Designing a minibinder for a Streptomyces Xre-family antitoxin

The target is the Xre-family antitoxin component of a Streptomyces toxin-antitoxin system.

Target sequence: MGVLGLLQTEDYARAVFTQRHPPHDEATIEKLVADRLSRQQLFERWPPAECSFVMEQAVVERPIGGPDVYAGQLQQLLHVGRMRNVQLQVMPTGRHEHPGLGGSFTLLIPKRKEQVGYMEVQGYPKLITDREEVRILAARYGIIRAQALTPCESLALIEKMLEKP

Starting binder: MTAEELFEELKKLYPDFADTLFVAVTEGGIVLFSYKGKFDDDKKKKKFLKLLFKFLQALFSSN

Modelled complex:
Amino acid sequence: MGVLGLLQTEDYARAVFTQRHPPHDEATIEKLVADRLSRQQLFERWPPAECSFVMEQAVVERPIGGPDVYAGQLQQLLHVGRMRNVQLQVMPTGRHEHPGLGGSFTLLIPKRKEQVGYMEVQGYPKLITDREEVRILAARYGIIRAQALTPCESLALIEKMLEKP
Amino acid sequence: MTAEELFEELKKLYPDFADTLFVAVTEGGIVLFSYKGKFDDDKKKKKFLKLLFKFLQALFSSN
């Protein structure tokens, strides 16, 4: 498991696919890499008005691909995390406490905005459209954001990882 | 269909969906996707949600 696929560099993505078991042949790896780059390029042309990414510290610390590939991946995270429409956060290791942030979040959502959830459960993709289920996911997201490092703290942590071998 | 083909089909059904979206992705594999607008027709909404599901899968699978 590695950095969120949408945020991966080409070399990092190749390293992730190359380490898979059972191993892919070379043609399959290059197809998977090309598919991943295509979705990243679309995301950059499109970009949503607001983006939030929360990653576990242990995932960001894993030096997949070796020193050069890993350093390039951290630089990509800094690049994306500095974009005006992006809030990139790191959840520090061992912080799984729930501070009781129930919040009155749902009362501020305009009626003409619709939300959906998407998740993969044991490899099975699921679209979540039920309003109550979506509200539960949004509440979990609020708690996760509150427990994570701030965007500034998260970028500072990533910068320190680049400075230390 | 590629993520780009799905994106273009979604824009045909709802031209503004791409410009006003909030996307939140957590390590737990939860993606929240907010979009602006309403559908006049349940059939059109159902088609949109089917394409949206395929699009989100194309963008976020194997995360």

All structures and binding effects here are computed, not measured, and may be mistaken.

1. With the starting binder as the template, what does Phe33Ile+Tyr35Phe+Phe53Ala do? Result: The candidate scores below the template. On the binder's second strand, positions 33 and 35 keep their backbone hydrogen bonds, but 33 loses target Trp46. In its third helix, Phe53 lies against target Tyr118, Pro125, Lys126 and Leu127, whereas alanine reaches only Leu127. Reduced nonpolar contact may explain the drop.

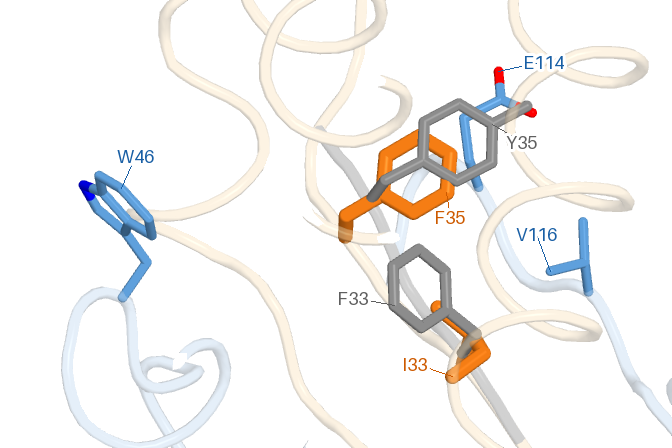
Phe33Ile+Tyr35Phe near target Trp46, Glu114 and Val116, with old side chains gray, new ones orange and target residues blue. Each close-up shows one of several predicted models, with close polar atoms joined by dashes; the text goes by what most predictions agree on, which may be fewer bonds.

2. How does Leu21His+Lys38Ala+Phe53Tyr+Leu59Lys fare? Result: Predicted affinity is far lower. The candidate cannot be placed reliably, so its contacts are unknown. Both replaced leucines touch target Trp46 in the template, and Leu59 also meets target Arg39, which might repel a lysine.

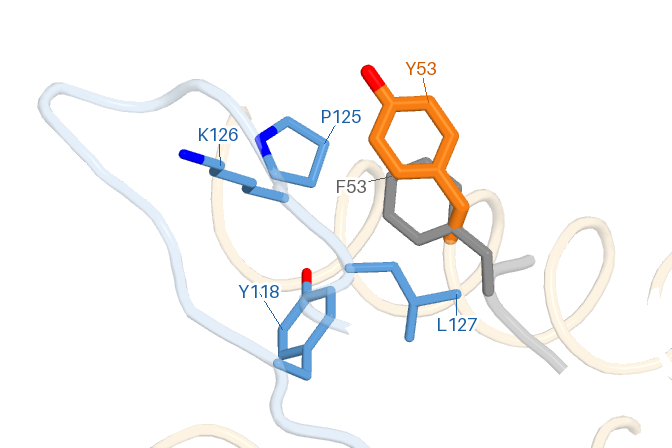
Phe53Tyr, overlaid on the template's pose, beside target Tyr118, Pro125, Lys126 and Leu127.

3. What follows from Glu27Ser+Tyr35Pro+Phe53Ala+Ala58Glu? Result: The combination is computed to be unfavorable. Loop residue 27 trades its backbone bond to target Val54 for one to Ser104. Pro35, which lacks an amide hydrogen, loses target Glu114, and backbone bonds to target Val116 and Tyr118 also go. Disrupted strand pairing is a plausible cause, alongside the shrunken contact at 53.

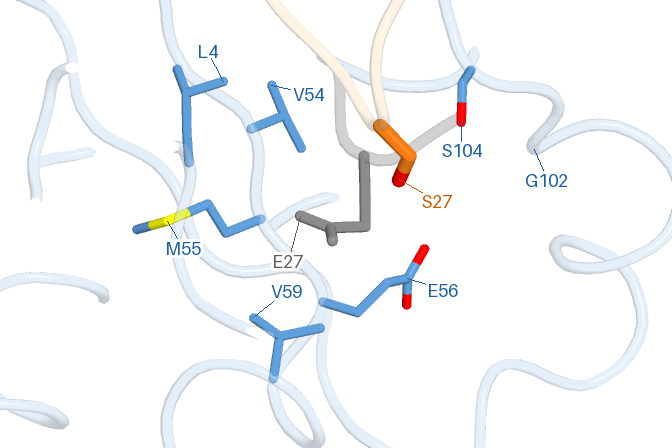
Glu27Ser near target Val54, Glu56 and Ser104.

4. What about Ser34Asp+Phe55Val+Ala58Gln+Phe60Leu? Result: These replacements are expected to reduce affinity. Asp34 gains hydrogen bonds to the target backbone at Lys111 and Arg112. However, the small Val55 loses target Leu42 and Trp46, and backbone bonds to target Glu50 and Val54 disappear, perhaps outweighing that gain.

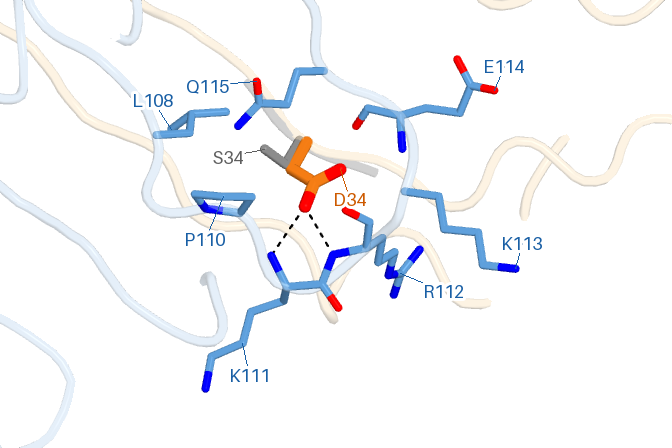
Ser34Asp near target Pro110, Lys111, Arg112 and Gln115.

5. Where does Phe22His+Val31Ile+Leu56Ser land? Result: It scores below the template. On the binder's first strand, His22 keeps target Glu50 but loses Ser52 and Tyr141. Ile31 and Ser56 still meet target Tyr118, while binder Phe60 leaves it, so that ring may be less well buried.

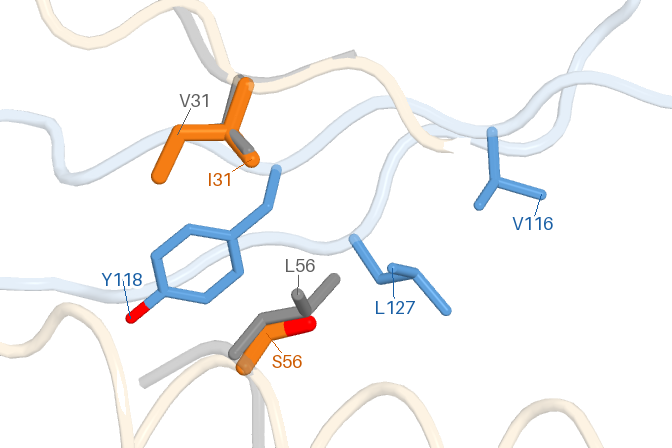
Val31Ile+Leu56Ser around target Val116, Tyr118 and Leu127.

6. Does Tyr35Arg+Leu56Tyr+Leu59Met help or hurt? Result: Predicted affinity is lower. Position 35 loses its backbone bond to target Glu114. Position 59 loses its bond to target Arg39 and exchanges target Trp46 for Phe43. A new salt bridge from binder Lys45 to target Glu114 apparently cannot compensate.

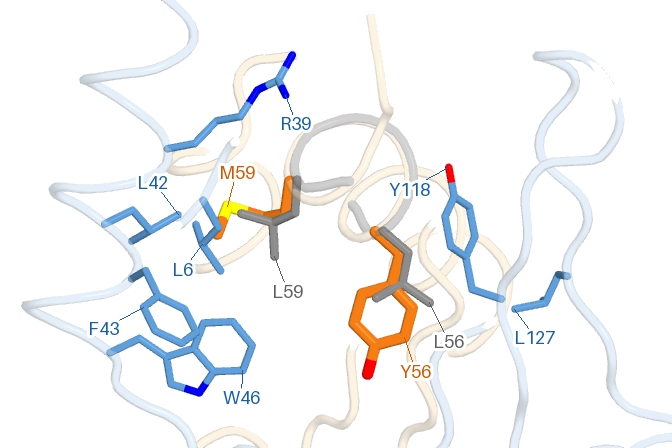
Leu56Tyr+Leu59Met among target Arg39, Phe43, Trp46 and Tyr118.

7. What does Ala3Ile+Val23Ile+Ser61Gly bring? Result: The candidate scores above the template and takes its place. In the first helix, Ile3 rests against target Arg39, which alanine only grazes. Ile23 shifts from target Pro48 to Ala49 with its strand pairing intact, and Gly61 keeps the backbone bond to target Arg39. The added nonpolar bulk may help, though no replacement is tested alone.

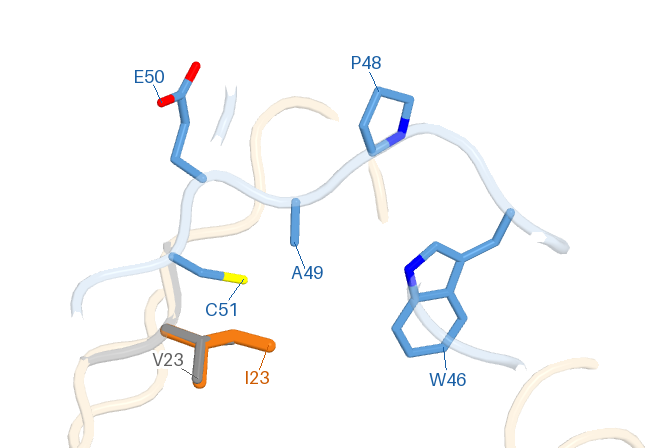
Val23Ile beside target Pro48, Ala49 and Glu50.

8. How does this template respond to Gly29Ser+Phe33Arg+Lys36Gln? Result: The set is computed to be strongly unfavorable. Arg33 meets target Leu108, giving up both the backbone bond and the side-chain contact with target Val116. Binder Ile30 and Leu32 lose target Leu137 and Ala138, respectively. A charge at 33 probably suits this nonpolar site poorly.

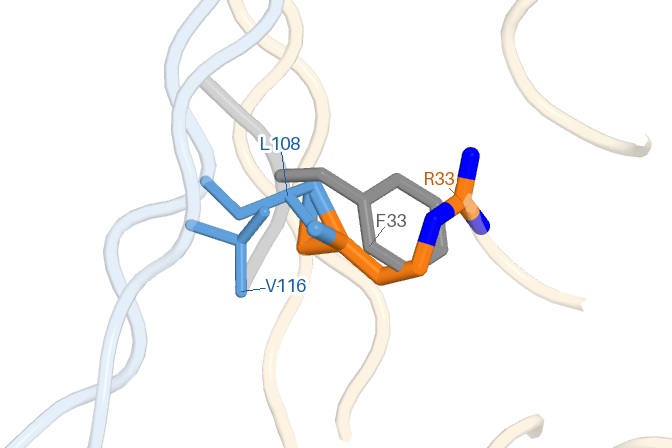
Phe33Arg with target Leu108 and Val116.

9. What happens with Ala24Pro+Lys38Ile+Phe55Val? Result: Predicted affinity is much lower. The binder shifts, and position 24 nearly loses target Tyr141, although Ile38 gains target Glu114. Position 55 has no lasting contact before or after. Proline may distort the first strand between binder residues 23 and 25, which both pair with the target.

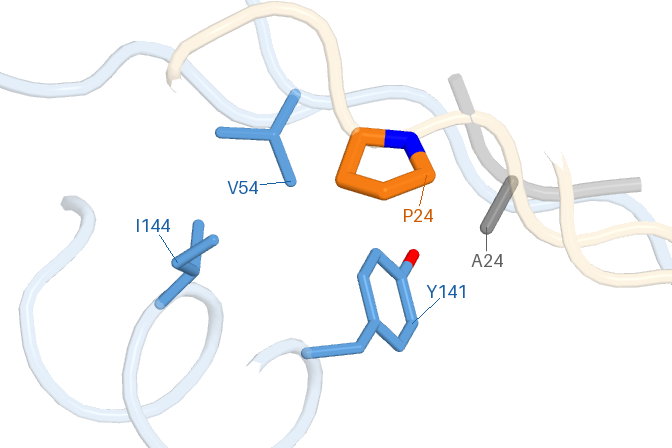
Ala24Pro near target Val54, Tyr141 and Ile144, with the template overlaid on the new pose.

10. How does Phe33Leu+Tyr35His+Ser62Thr compare? Result: It scores below the template. Leu33 and His35 retain target Val116 and Glu114, and Thr62 adds packing to its hydrogen bonds with target Glu120. Binder Ile23 loses target Ala49, but these small differences do not explain the outcome.

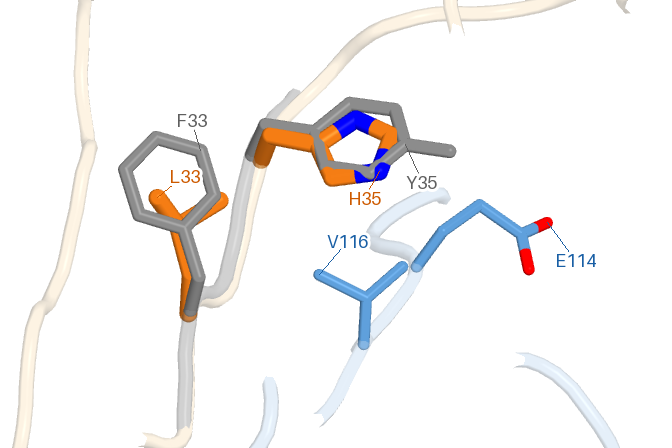
Phe33Leu+Tyr35His beside target Glu114 and Val116.

11. And Thr26Ser+Phe33Ile+Tyr35Phe+Gly37Ala? Result: This set is expected to enhance affinity, and the candidate becomes the template. Ser26 settles against target Tyr141, which threonine only brushes. Phe35 adds target Val116 to its Glu114 contact, while Ile33 and Ala37 preserve their backbone bonds. Candidate 1 shares Phe33Ile+Tyr35Phe, which suggests Phe53Ala as the liability there, though other positions differ too.

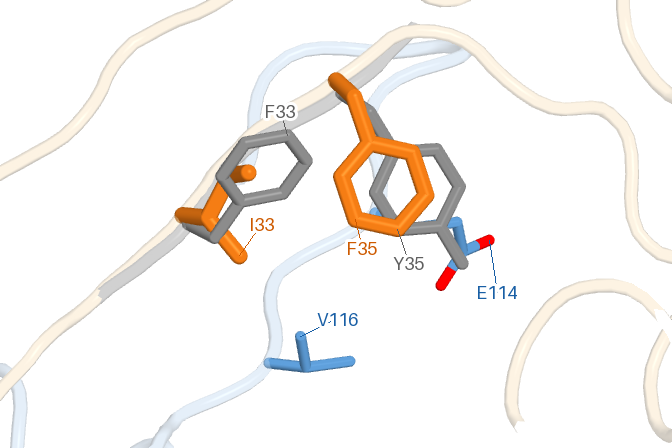
Phe33Ile+Tyr35Phe beside target Glu114 and Val116.

12. What is the effect of Asp19Lys+Thr20Ser+Ser34Ala? Result: Predicted affinity is about unchanged, and the template stays. Position 19 hardly engages the target either way, and Ser20 keeps the backbone bond to target Lys113. Ala34 touches that lysine in place of a hydrogen bond to target Gln115, which therefore seems dispensable.

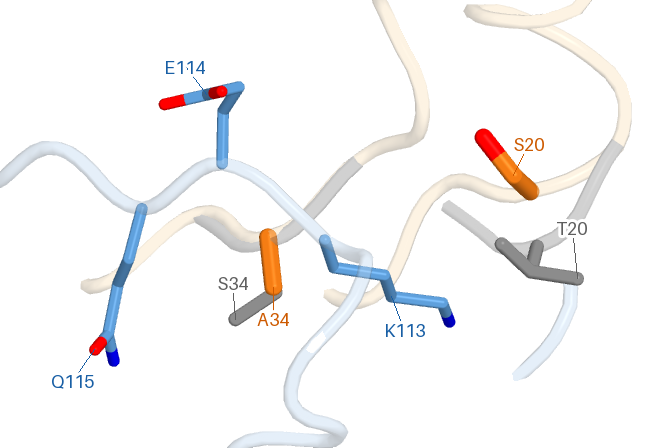
Thr20Ser+Ser34Ala near target Lys113, Glu114 and Gln115.

13. Which way does Phe7Asn+Leu21Gly+Phe35Ile go? Result: The candidate scores far below the template. Position 7 loses target Arg45, and loop residue 21 loses target Ala49 and its backbone bond to Glu50. Ile35 stays paired with target Glu114 but no longer rests against it. Smaller side chains and a more flexible loop plausibly loosen the fit.

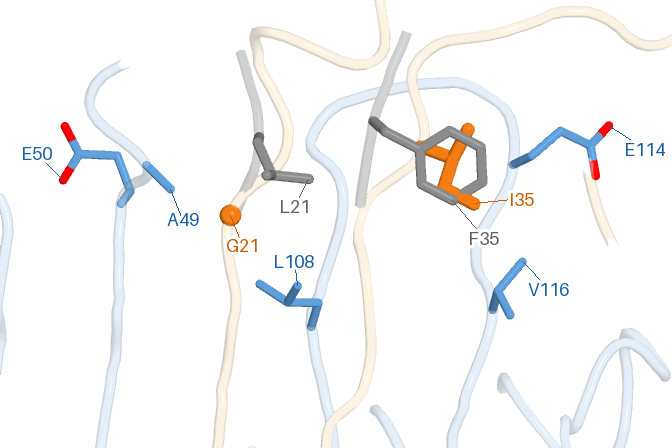
Leu21Gly+Phe35Ile with target Ala49, Glu50, Glu114 and Val116.

14. What comes of Leu21Phe+Leu59Gln+Phe60Asn? Result: The replacements are expected to reduce affinity sharply. The binder moves, with Phe21 meeting target Glu50, Ser52 and Ile109 but lacking leucine's backbone bond. Gln59 keeps target Arg39 and gains Leu6, which Asn60 loses. Either the bulkier loop or the more polar helix end could be responsible.

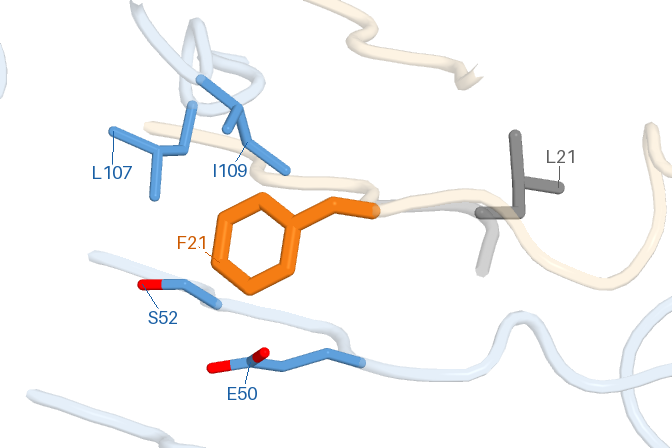
Leu21Phe near target Glu50, Ser52 and Ile109, with the template overlaid on the new pose.

15. How about Val25Leu+Glu27Gln+Gln57Glu? Result: Predicted affinity is lower. Leu25 keeps valine's contacts, and both it and Gln27 add hydrogen bonds, to target Tyr141 and Gly2 respectively. Meanwhile Glu57 loses target Tyr118 and binder Phe60 loses target Leu6, so poorer packing along the third helix may outweigh the new bonds.

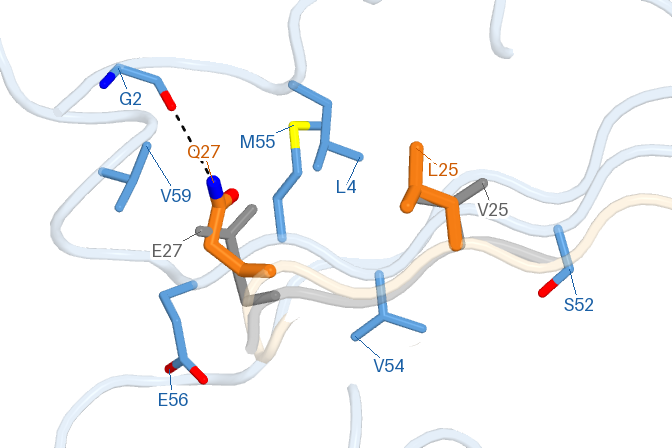
Val25Leu+Glu27Gln among target Gly2, Leu4, Val54 and Glu56.

16. Where does Phe22Val+Val25Ala+Glu27Asp lead? Result: The combination is computed to be favorable and gives the new template. Val22 loses target Ser52. Ala25 loses target Leu4 but keeps its strand pairing and gains a backbone bond to target Tyr141. The shorter Asp27 picks up target Leu4 and bonds to the backbone of target Glu56, despite their like charges. That bond may contribute, but its effect is not isolated.

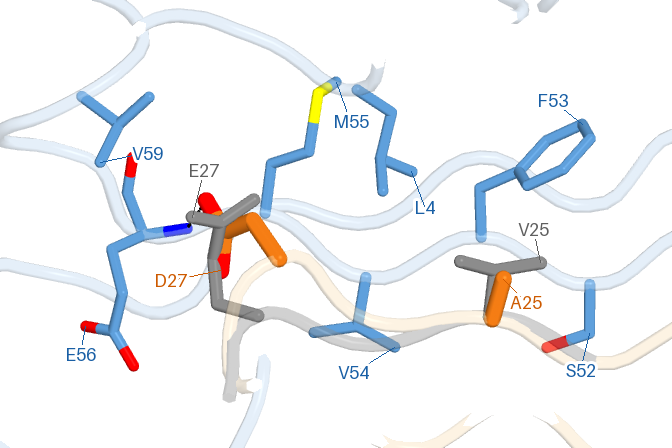
Val25Ala+Glu27Asp among target Leu4, Phe53, Val54 and Glu56.

17. What does Glu4Gln+Asp27Gln+Leu56Glu+Ala58Arg do? Result: It scores far below the template. No dependable binding geometry emerges, so only the old contacts offer clues. Neutral Gln4 cannot keep the salt bridge to target Arg45, Glu56 puts charge where the binder covers target Tyr118, and Arg58 might repel target Arg39.

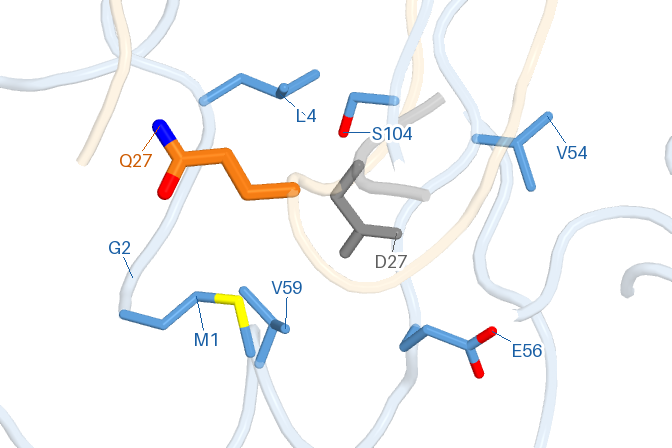
Asp27Gln near target Leu4, Val54 and Glu56.

The best design is candidate 16, which also carries the replacements of candidates 7 and 11. It scores far above the starting binder, and its interface is predicted with confidence.

Final binder: MTIEELFEELKKLYPDFADTLVIAASDGGIVLISFKAKFDDDKKKKKFLKLLFKFLQALFGSN

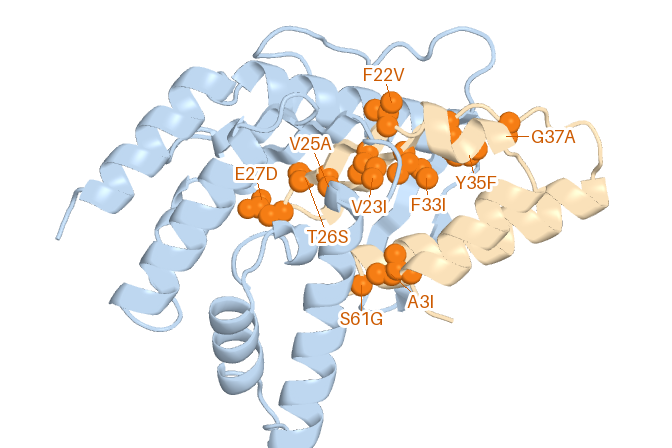
The final complex, with the target pale blue, the binder pale orange and side chains that differ from the start as orange spheres.

What does this target want from a binder? The predictions favor intact backbone pairing: binder positions 21, 23, 25 and 27 along target Glu50, Ser52 and Val54, and binder positions 31, 33 and 35 along target Tyr118, Val116 and Glu114. The preferred combination has Leu21, Val22 and Ile23, small side chains at 24 to 26, Asp27, and nonpolar Ile33 and Phe35 over target Val116.

On the binder's helices, they favor Ile3 and Leu59 against target Arg39, Phe7 by target Trp46, an acid at 4 facing target Arg45, and large nonpolar side chains at 53, 56 and 60 around target Tyr118. Since replacements always come in groups, the cautions are inferences: the predictions disfavor proline in the pairing strands, charge at 33, substitutes for Leu21, alanine at 53, and polar residues at 56, 59 or 60.